User: How can a binder grip a site where greasy side chains lie among acids and lysines, spread over helix, strand and loop? The target is a glutaredoxin-like protein from Lachancea, and the binder is a nanobody.

Target: MLFIRRFHAASALANYAHVNLTLFSKANCGLCDKAKGVLSQVLAEKPYADIGVKIIDIDEPQNKEWWTKYCLDVPVLHIENTKNPGSLSKIFHKLDVDQVKHQVQDSQ

Starting nanobody: EVQLVESGGGVVQPGGSLRLSCAASGFAVILWDMSWVRQAPGKGPEWVSSIKASGGRTLYADSVKGRFTISRDNSKNTLYLQMNSLRPEDTALYYCAKENDDTGALEYSSQGTLVTVSS

In silico complex, binder last:
């Protein structure tokens, strides 16, 4: 007889393919470069490897609304689970590997 | 440790095609602006093509527009340069490079991959 524990957001079966990360960045931004390094480290680890990632350069003409919102704050990371509406969380200015992982996990 | 390893070079006749690959380790290629640069014998470095992290927009030197296509594959962490309609003036050592967001400087391997287009 197969016994199955109640479902839990246990990391053993989790992947985060429904999580999207959006990093708001700009040119000439050392903290933005470091933030990308942090994201690279997170994405190198399972179960985080399947997370969707997008970069928005706020200086590009099509991104003027984001410039207005974040020009003094970049880098800004949005973390959102497409299966959990209202799960948006944000990290400003300086990213840390454990902080990003925590917010991804909490988006469940 | 950031590493970039180029491959796919070779000898080809004018009008031929080659696809260059740049396998990256130590960073995720999709997060940075990435470029191809070439150096012909006896000449300085020449920028060829870039792909932007934001929106994936591609940029090309006038000398290669319409003939070369830059792309990347996140699942393989690899940058590509598809080179069509090759000409003798495309003969060069080709390097891929990661752009440093702080300085704008290109960071690349010293090895490259050689493309020779012989008429």
């Amino acid at each position: 007889m197969l016994f199955i524990r109640r479902f839990h957001a246990a990391s053993a079966l989790a992947n985060y393919a429904h999580v999207n990360l959006t990093l708001f960045s700009k040119a000439n931004c050392g903290l933005c470069d470091k933030a990308k390094g942090v994201l690279s480290q997170v994405l190198a680890e399972k179960p985080y490897a399947d997370i969707g990632v997008k970069i928005i350069d706020i200086d590009e003409p099509q991104n003027k609304e984001w410039w207005t919102k974040y020009c003094l704050d970049v880098p800004v990371l949005h973390i959102e689970n497409t299966k959990n509406p209202g799960s948006l969380s944000k990290i400003f200015h300086k990213l840390d590997v454990d902080q990003v992982k925590h917010q991804v996990q909490d988006s469940q | 440790e950031v590493q970039l390893v180029e491959s796919g070079g070779g000898v080809v006749q004018p009008g031929g095609s080659l696809r260059l690959s740049c396998a990256a380790s130590g960073f995720a290629v999709i997060l940075w602006d990435m470029s191809w640069v070439r150096q012909a014998p006896g000449k300085g470095p020449e920028w060829v093509s870039s792909i932007k992290a934001s929106g994936g927009r591609t940029l090309y030197a006038d000398s290669v527009k319409g003939r070369f296509t830059i792309s990347r594959d996140n699942s393989k962490n690899t940058l590509y340069l598809q080179m069509n309609s090759l000409r003798p003036e495309d003969t060069a050592l080709y390097y891929c490079a990661k752009e440093n967001d702080d300085t704008g400087a290109l960071e690349y391997s010293s090895q490259g991959t050689l493309v020779t287009v012989s008429s």

Reply: It has to cover the nonpolar surface while finding partners for the polar groups it buries. Every structure here is a model, and every effect on binding is computed from those models rather than measured. Numbering runs sequentially along each chain, without an antibody scheme. Each design is compared with the working design, the best so far.

User: Is S54A a gain or a loss for binding?

Reply: A large predicted loss. Binder Ser54, in CDR2, hydrogen-bonds to target Glu60 and the backbone of Ile55 and Asp57, and rests against Ile56 and Asp57. Alanine lacks the hydroxyl, which may be why no reliable complex emerges.

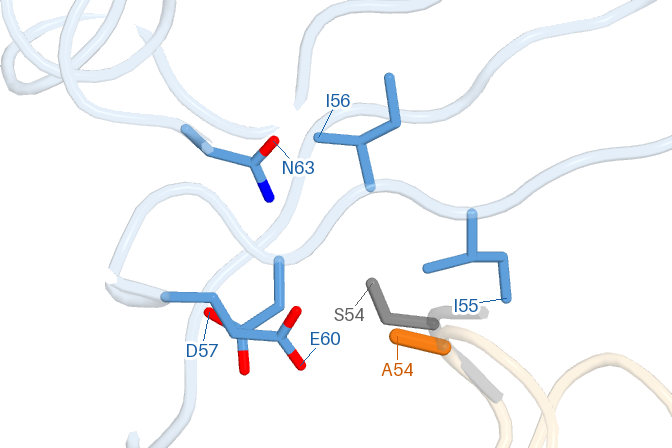
S54A beside target Ile55, Asp57 and Glu60, with the old side chain gray, the new one orange and target residues blue. Dashes in these pictures mark polar contacts in a single prediction; only those that persist from model to model count as bonds in the text.

User: How would L31I change engagement with the target?

Reply: It sharply weakens predicted engagement. Binder Leu31, in CDR1, nestles between the target's helix (Lys36, Leu39, Ser40) and strand (Val53, Ile55). Isoleucine is similarly greasy but branches nearer the backbone, and its placement is uncertain, suggesting that shape matters here.

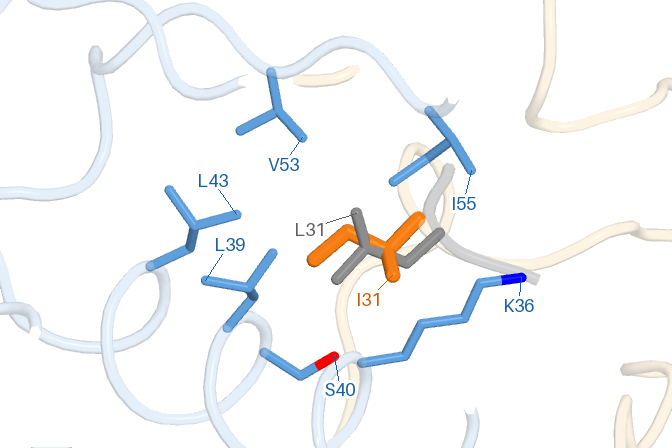
L31I among target Lys36, Leu39, Val53 and Ile55.

User: Is binding lost with S54R plus D101Y?

Reply: Yes, predicted binding declines steeply. The binder gives up Ser54's hydroxyl and, in CDR3, Asp101's salt bridge to target Lys36. Both replacements are bulky and no dependable fit appears, but neither swap can be blamed alone.

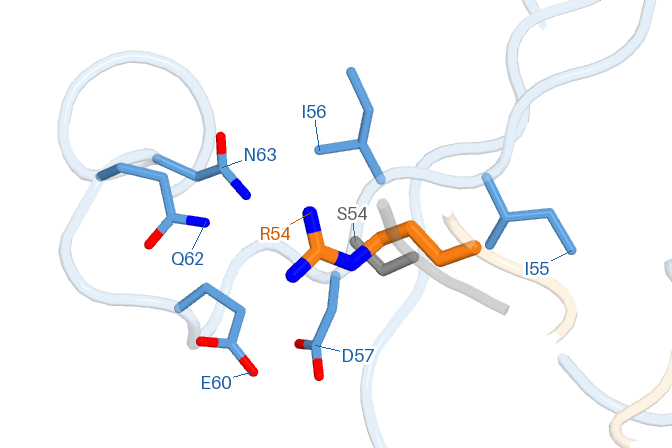
S54R near target Ile55, Asp57 and Glu60.

User: True or false: D101E with D102E binds less tightly than the working design.

Reply: False; it is predicted to bind more tightly, and both swaps carry forward. Binder Glu101 keeps the salt bridge to target Lys36 and the backbone hydrogen bonds with Asn28, Cys29 and Asp33, but its charge no longer crowds Asp33. Binder residue 102 still lies against target Gly30. Reduced repulsion plausibly helps, though this design doesn't separate the swaps.

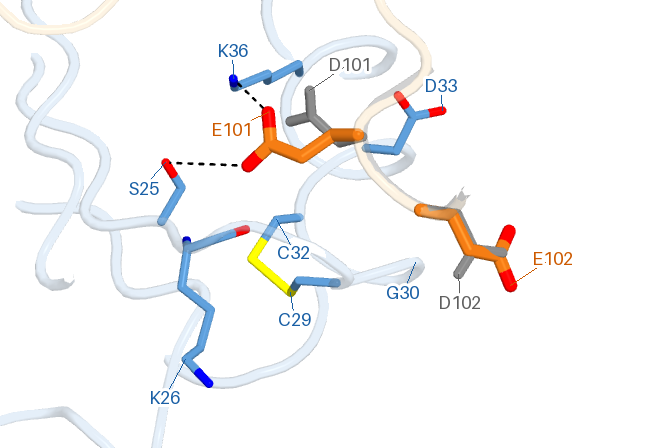
D101E and D102E beside target Cys29, Gly30, Asp33 and Lys36.

User: With W32Y, is binding tightened or loosened?

Reply: Greatly loosened, by the prediction. Binder Trp32 hydrogen-bonds to target Asp33 and covers Lys36 and Gly37 on the helix. Tyrosine yields no trustworthy arrangement, perhaps because its smaller ring cannot cover the same surface.

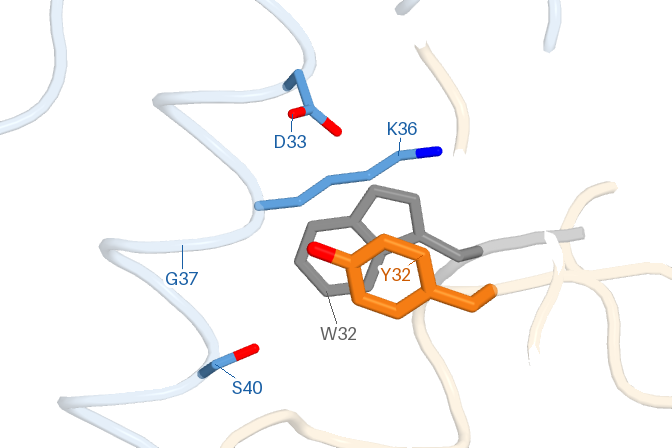
W32Y beside target Asp33, Lys36 and Gly37.

User: Does W32D count as a gain or a loss?

Reply: A heavy loss in modelled binding. Trp32's broad ring gives way to a short acid that target Asp33 could repel. That is an inference, since the new contacts remain unresolved.

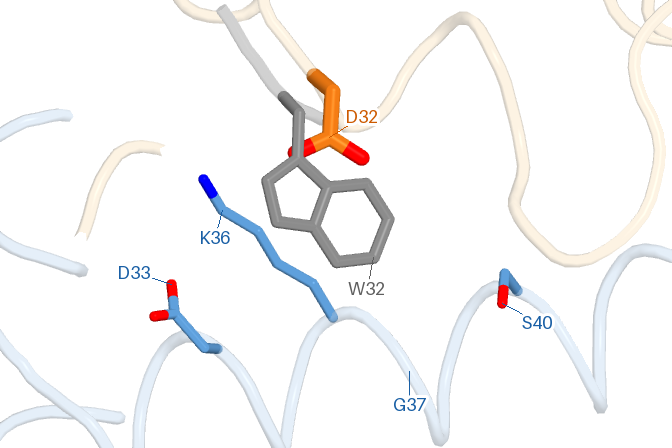
W32D near target Asp33, Lys36 and Ser40.

User: What does S54N do to engagement?

Reply: It weakens computed engagement severely. Asparagine can form hydrogen bonds, yet the binder finds no convincing position. Serine's bonds along the target strand and to Glu60 probably depend on small size as well as polarity.

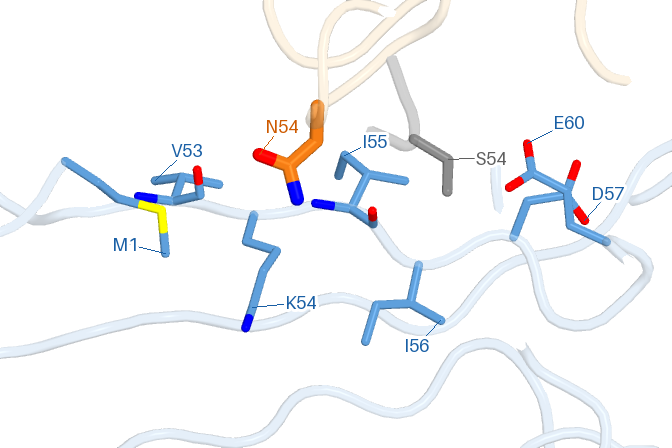
S54N laid onto the earlier design's pose, near target Ile55, Asp57 and Glu60.

User: Is binding lost with T103S?

Reply: Yes, it is expected to fall sharply. Binder Thr103, in CDR3, only grazes target Asn28, yet removing its methyl group leaves the complex uncertain. The contacts don't explain so large an effect.

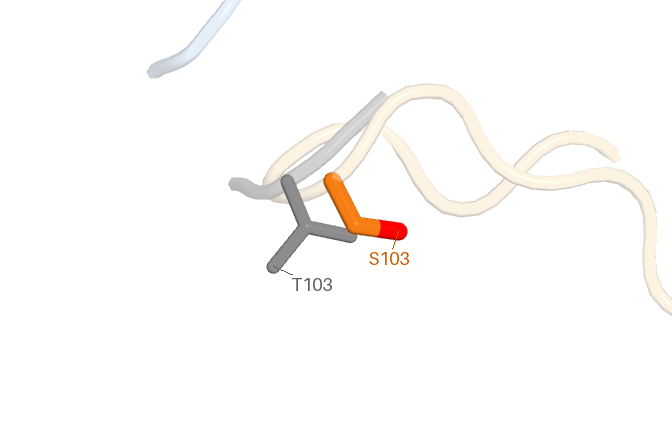
T103S, with no target residue close enough to draw.

User: True or false: L31Y with W32E binds less tightly than the working design.

Reply: True, far less tightly in the prediction. A larger, more polar ring replaces the leucine between target helix and strand, and an acid replaces the tryptophan beside target Asp33. Either could account for the lack of a credible fit.

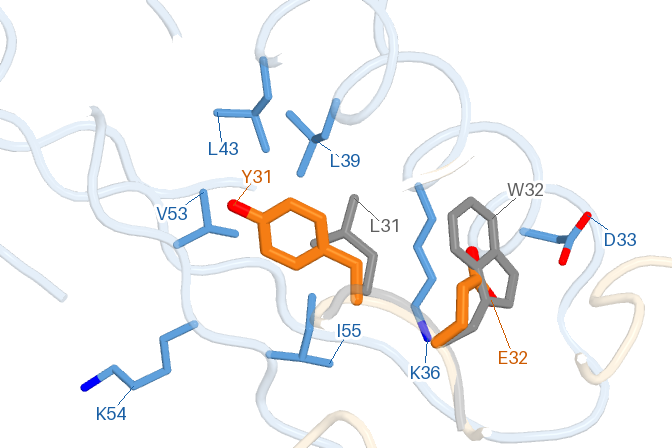
L31Y and W32E laid onto the earlier design's pose, near target Asp33, Lys36, Leu39 and Ile55.

User: Does L31D tighten or loosen binding?

Reply: It loosens predicted binding greatly, leaving no well-defined complex. Aspartate in leucine's place would face target Leu39, Val53 and Ile55, and burying a charge among such greasy neighbours is probably costly.

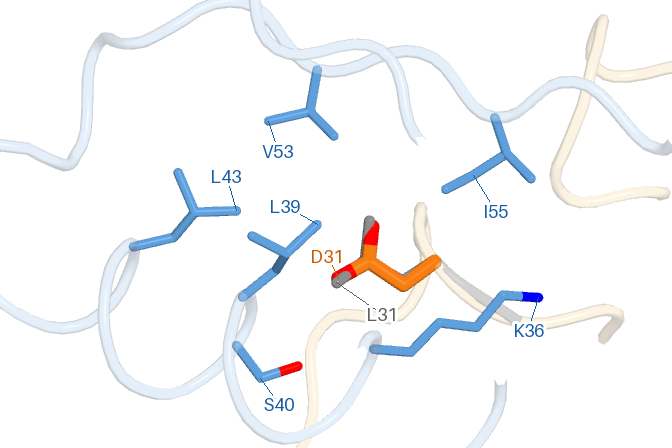
L31D laid onto the earlier design's pose, among target Leu39, Val53 and Ile55.

User: Is E102Y a gain or a loss?

Reply: A large computed loss. Binder Glu102 sits against target Gly30, whereas the tyrosine version cannot be placed reliably. A rigid ring may fit that end of the helix less readily than either acid does.

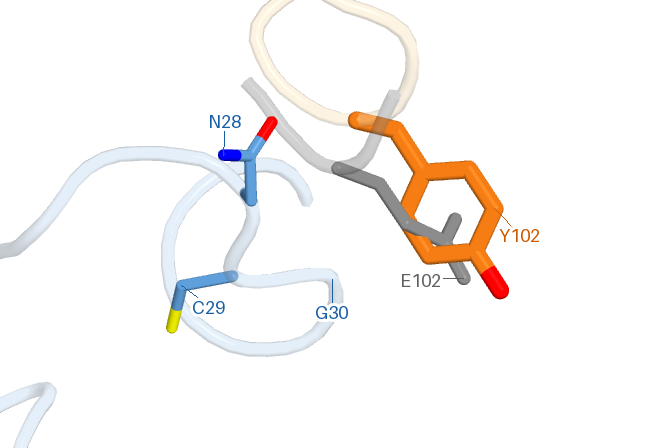
E102Y beside target Asn28, Cys29 and Gly30.

User: How would I30G change engagement?

Reply: It weakens modelled engagement. Binder Ile30 brushes target Val53 and Ile55, while glycine brushes only Ile55, and neighbouring Leu31 loses contact with target Ser40. Glycine's flexibility may unsettle the loop that presents the leucine.

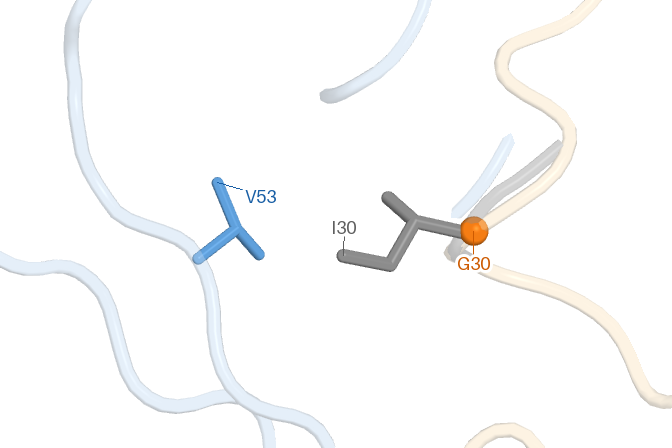
I30G near target Val53.

User: Is binding lost with E101S?

Reply: Yes, predicted binding declines. Serine hydrogen-bonds to target Asp33 and Lys36, but the salt bridge and the backbone bond with Cys29 disappear. Other contacts shift too, with binder Leu31 and Trp32 losing their hydrogen bonds to the helix. The new neutral bonds apparently don't replace what glutamate supplies.

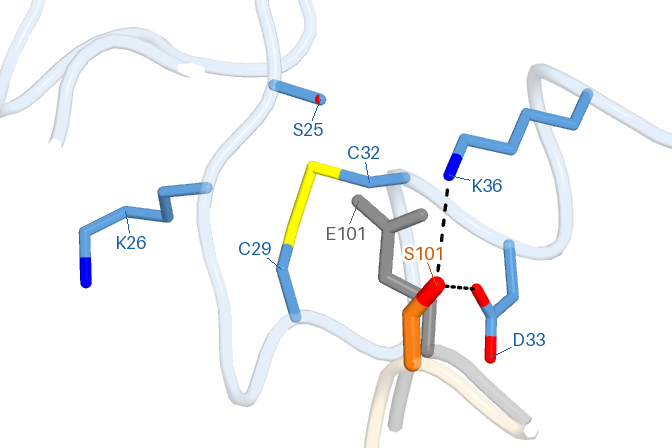
E101S beside target Cys29, Asp33 and Lys36.

User: True or false: N100Y binds less tightly than the working design.

Reply: False; its computed binding is tighter, and the swap stays. In CDR3, Asn100 hardly reaches target Asp33, whereas Tyr100 lies against it. Binder Trp32 trades its hydrogen bond to that aspartate for packing and leaves target Gly37. Binder Glu102 gains a backbone bond to the same aspartate, though their charges draw close, and Glu101 keeps its salt bridge to target Lys36 but loses the packing. Fuller coverage of Asp33 may outweigh these costs.

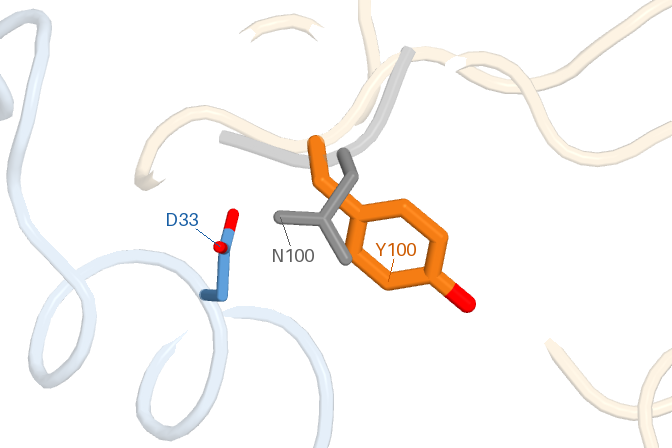
N100Y beside target Asp33.

User: With W32H, is binding tightened or loosened?

Reply: Much loosened, according to the model. Trp32 now covers target Asp33 and Lys36, but histidine reaches only Lys36. Binder Leu31 also loses target Val53, although Glu101 regains packing against Lys36. Again, a smaller side chain seems unable to replace tryptophan.

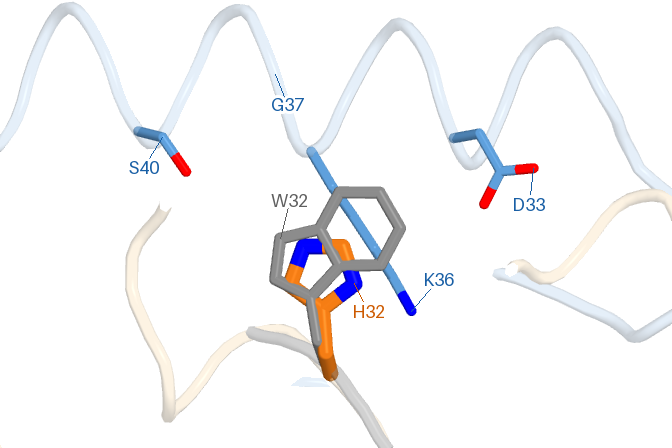
W32H near target Asp33, Lys36 and Gly37.

User: Is E102D, the return to aspartate, a gain or a loss?

Reply: A predicted loss. Both acids touch target Gly30 and bond through their backbone to Asp33. Aspartate even avoids the close approach of like charges, and binder Glu101 regains packing against target Lys36, so the contacts leave this result unexplained.

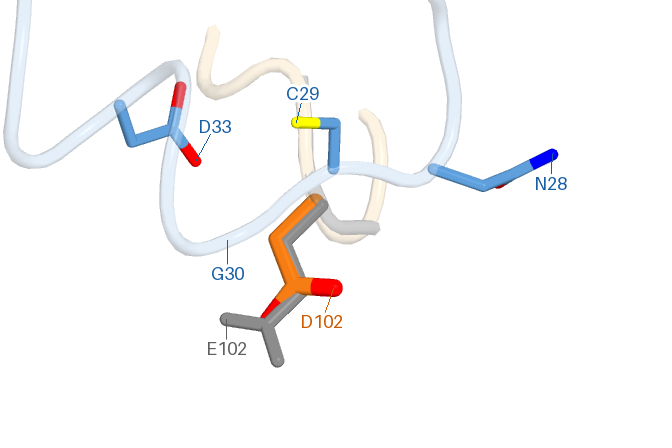
E102D beside target Gly30 and Asp33.

User: How would D33N, at the binder's own Asp33, change engagement?

Reply: It strengthens predicted engagement and joins the working design. Neither residue at this CDR1 position touches the target consistently, so contacts offer no explanation. Shedding a negative charge might steady the binder's loops or ease its approach to an acid-bearing site.

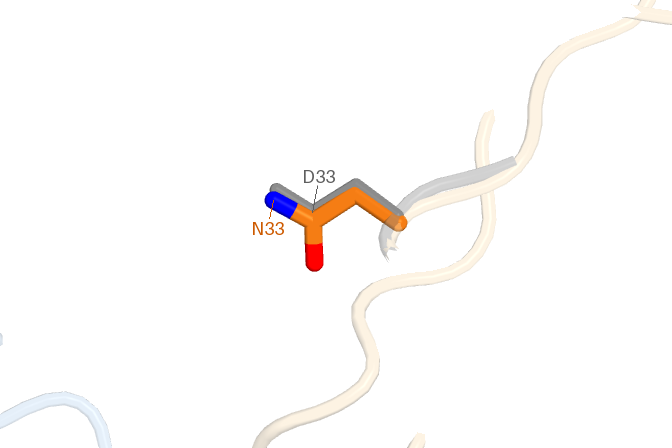
Binder D33N, with no target residue close enough to draw.

User: Is binding lost with A53Y plus R57G?

Reply: Yes, modelled binding drops steeply. In CDR2, Tyr53 keeps alanine's contact with target Ile55 and adds Lys36, while binder position 57 makes no lasting contact either way. But binder Ser54 loses its bonds to the target backbone and its packing against Ile56. Tyrosine's bulk or glycine's flexibility could be shifting the loop.

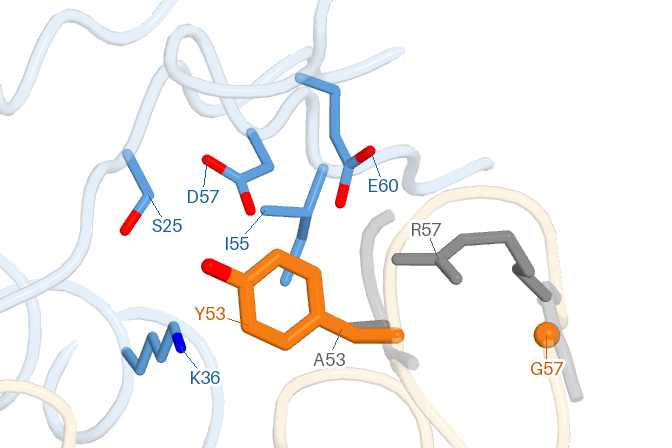
A53Y and R57G with target Lys36, Ile55, Asp57 and Glu60.

User: Which design comes out best overall?

Reply: The one carrying D33N, N100Y, D101E and D102E. It is predicted to bind far better than the starting nanobody, with moderate confidence in its modelled interface.

Final nanobody: EVQLVESGGGVVQPGGSLRLSCAASGFAVILWNMSWVRQAPGKGPEWVSSIKASGGRTLYADSVKGRFTISRDNSKNTLYLQMNSLRPEDTALYYCAKEYEETGALEYSSQGTLVTVSS

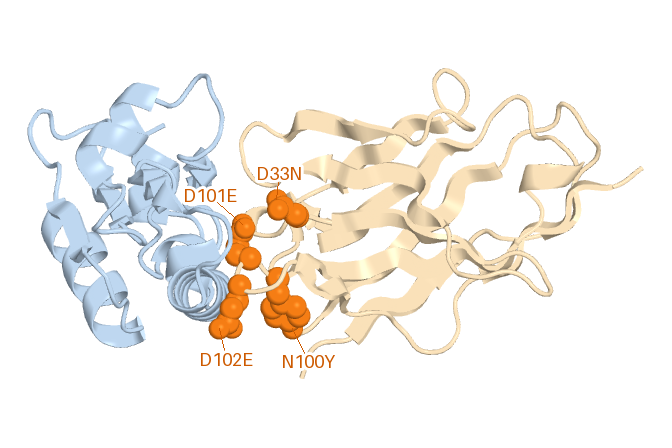
The whole final complex, with the target pale blue, the binder pale orange and side chains that differ from the start as orange spheres.

User: What does this target want from a binder?

Reply: The predictions favor leucine at binder position 31, between the target's helix and strand, tryptophan at 32 across the helix, and serine's small hydroxyl at 54 along the strand's backbone. In CDR3, they favor Tyr100 against target Asp33, Glu101 paired with target Lys36, and Glu102 over target Gly30. They also prefer binder Ile30, Asn33 and Thr103, despite little or no direct contact.

They disfavor a reshaped or charged side chain at binder position 31, smaller ones at 32, and removing or replacing the hydroxyl at 54. The same goes for giving up the salt bridge at 101, and for a ring or a shorter acid at 102.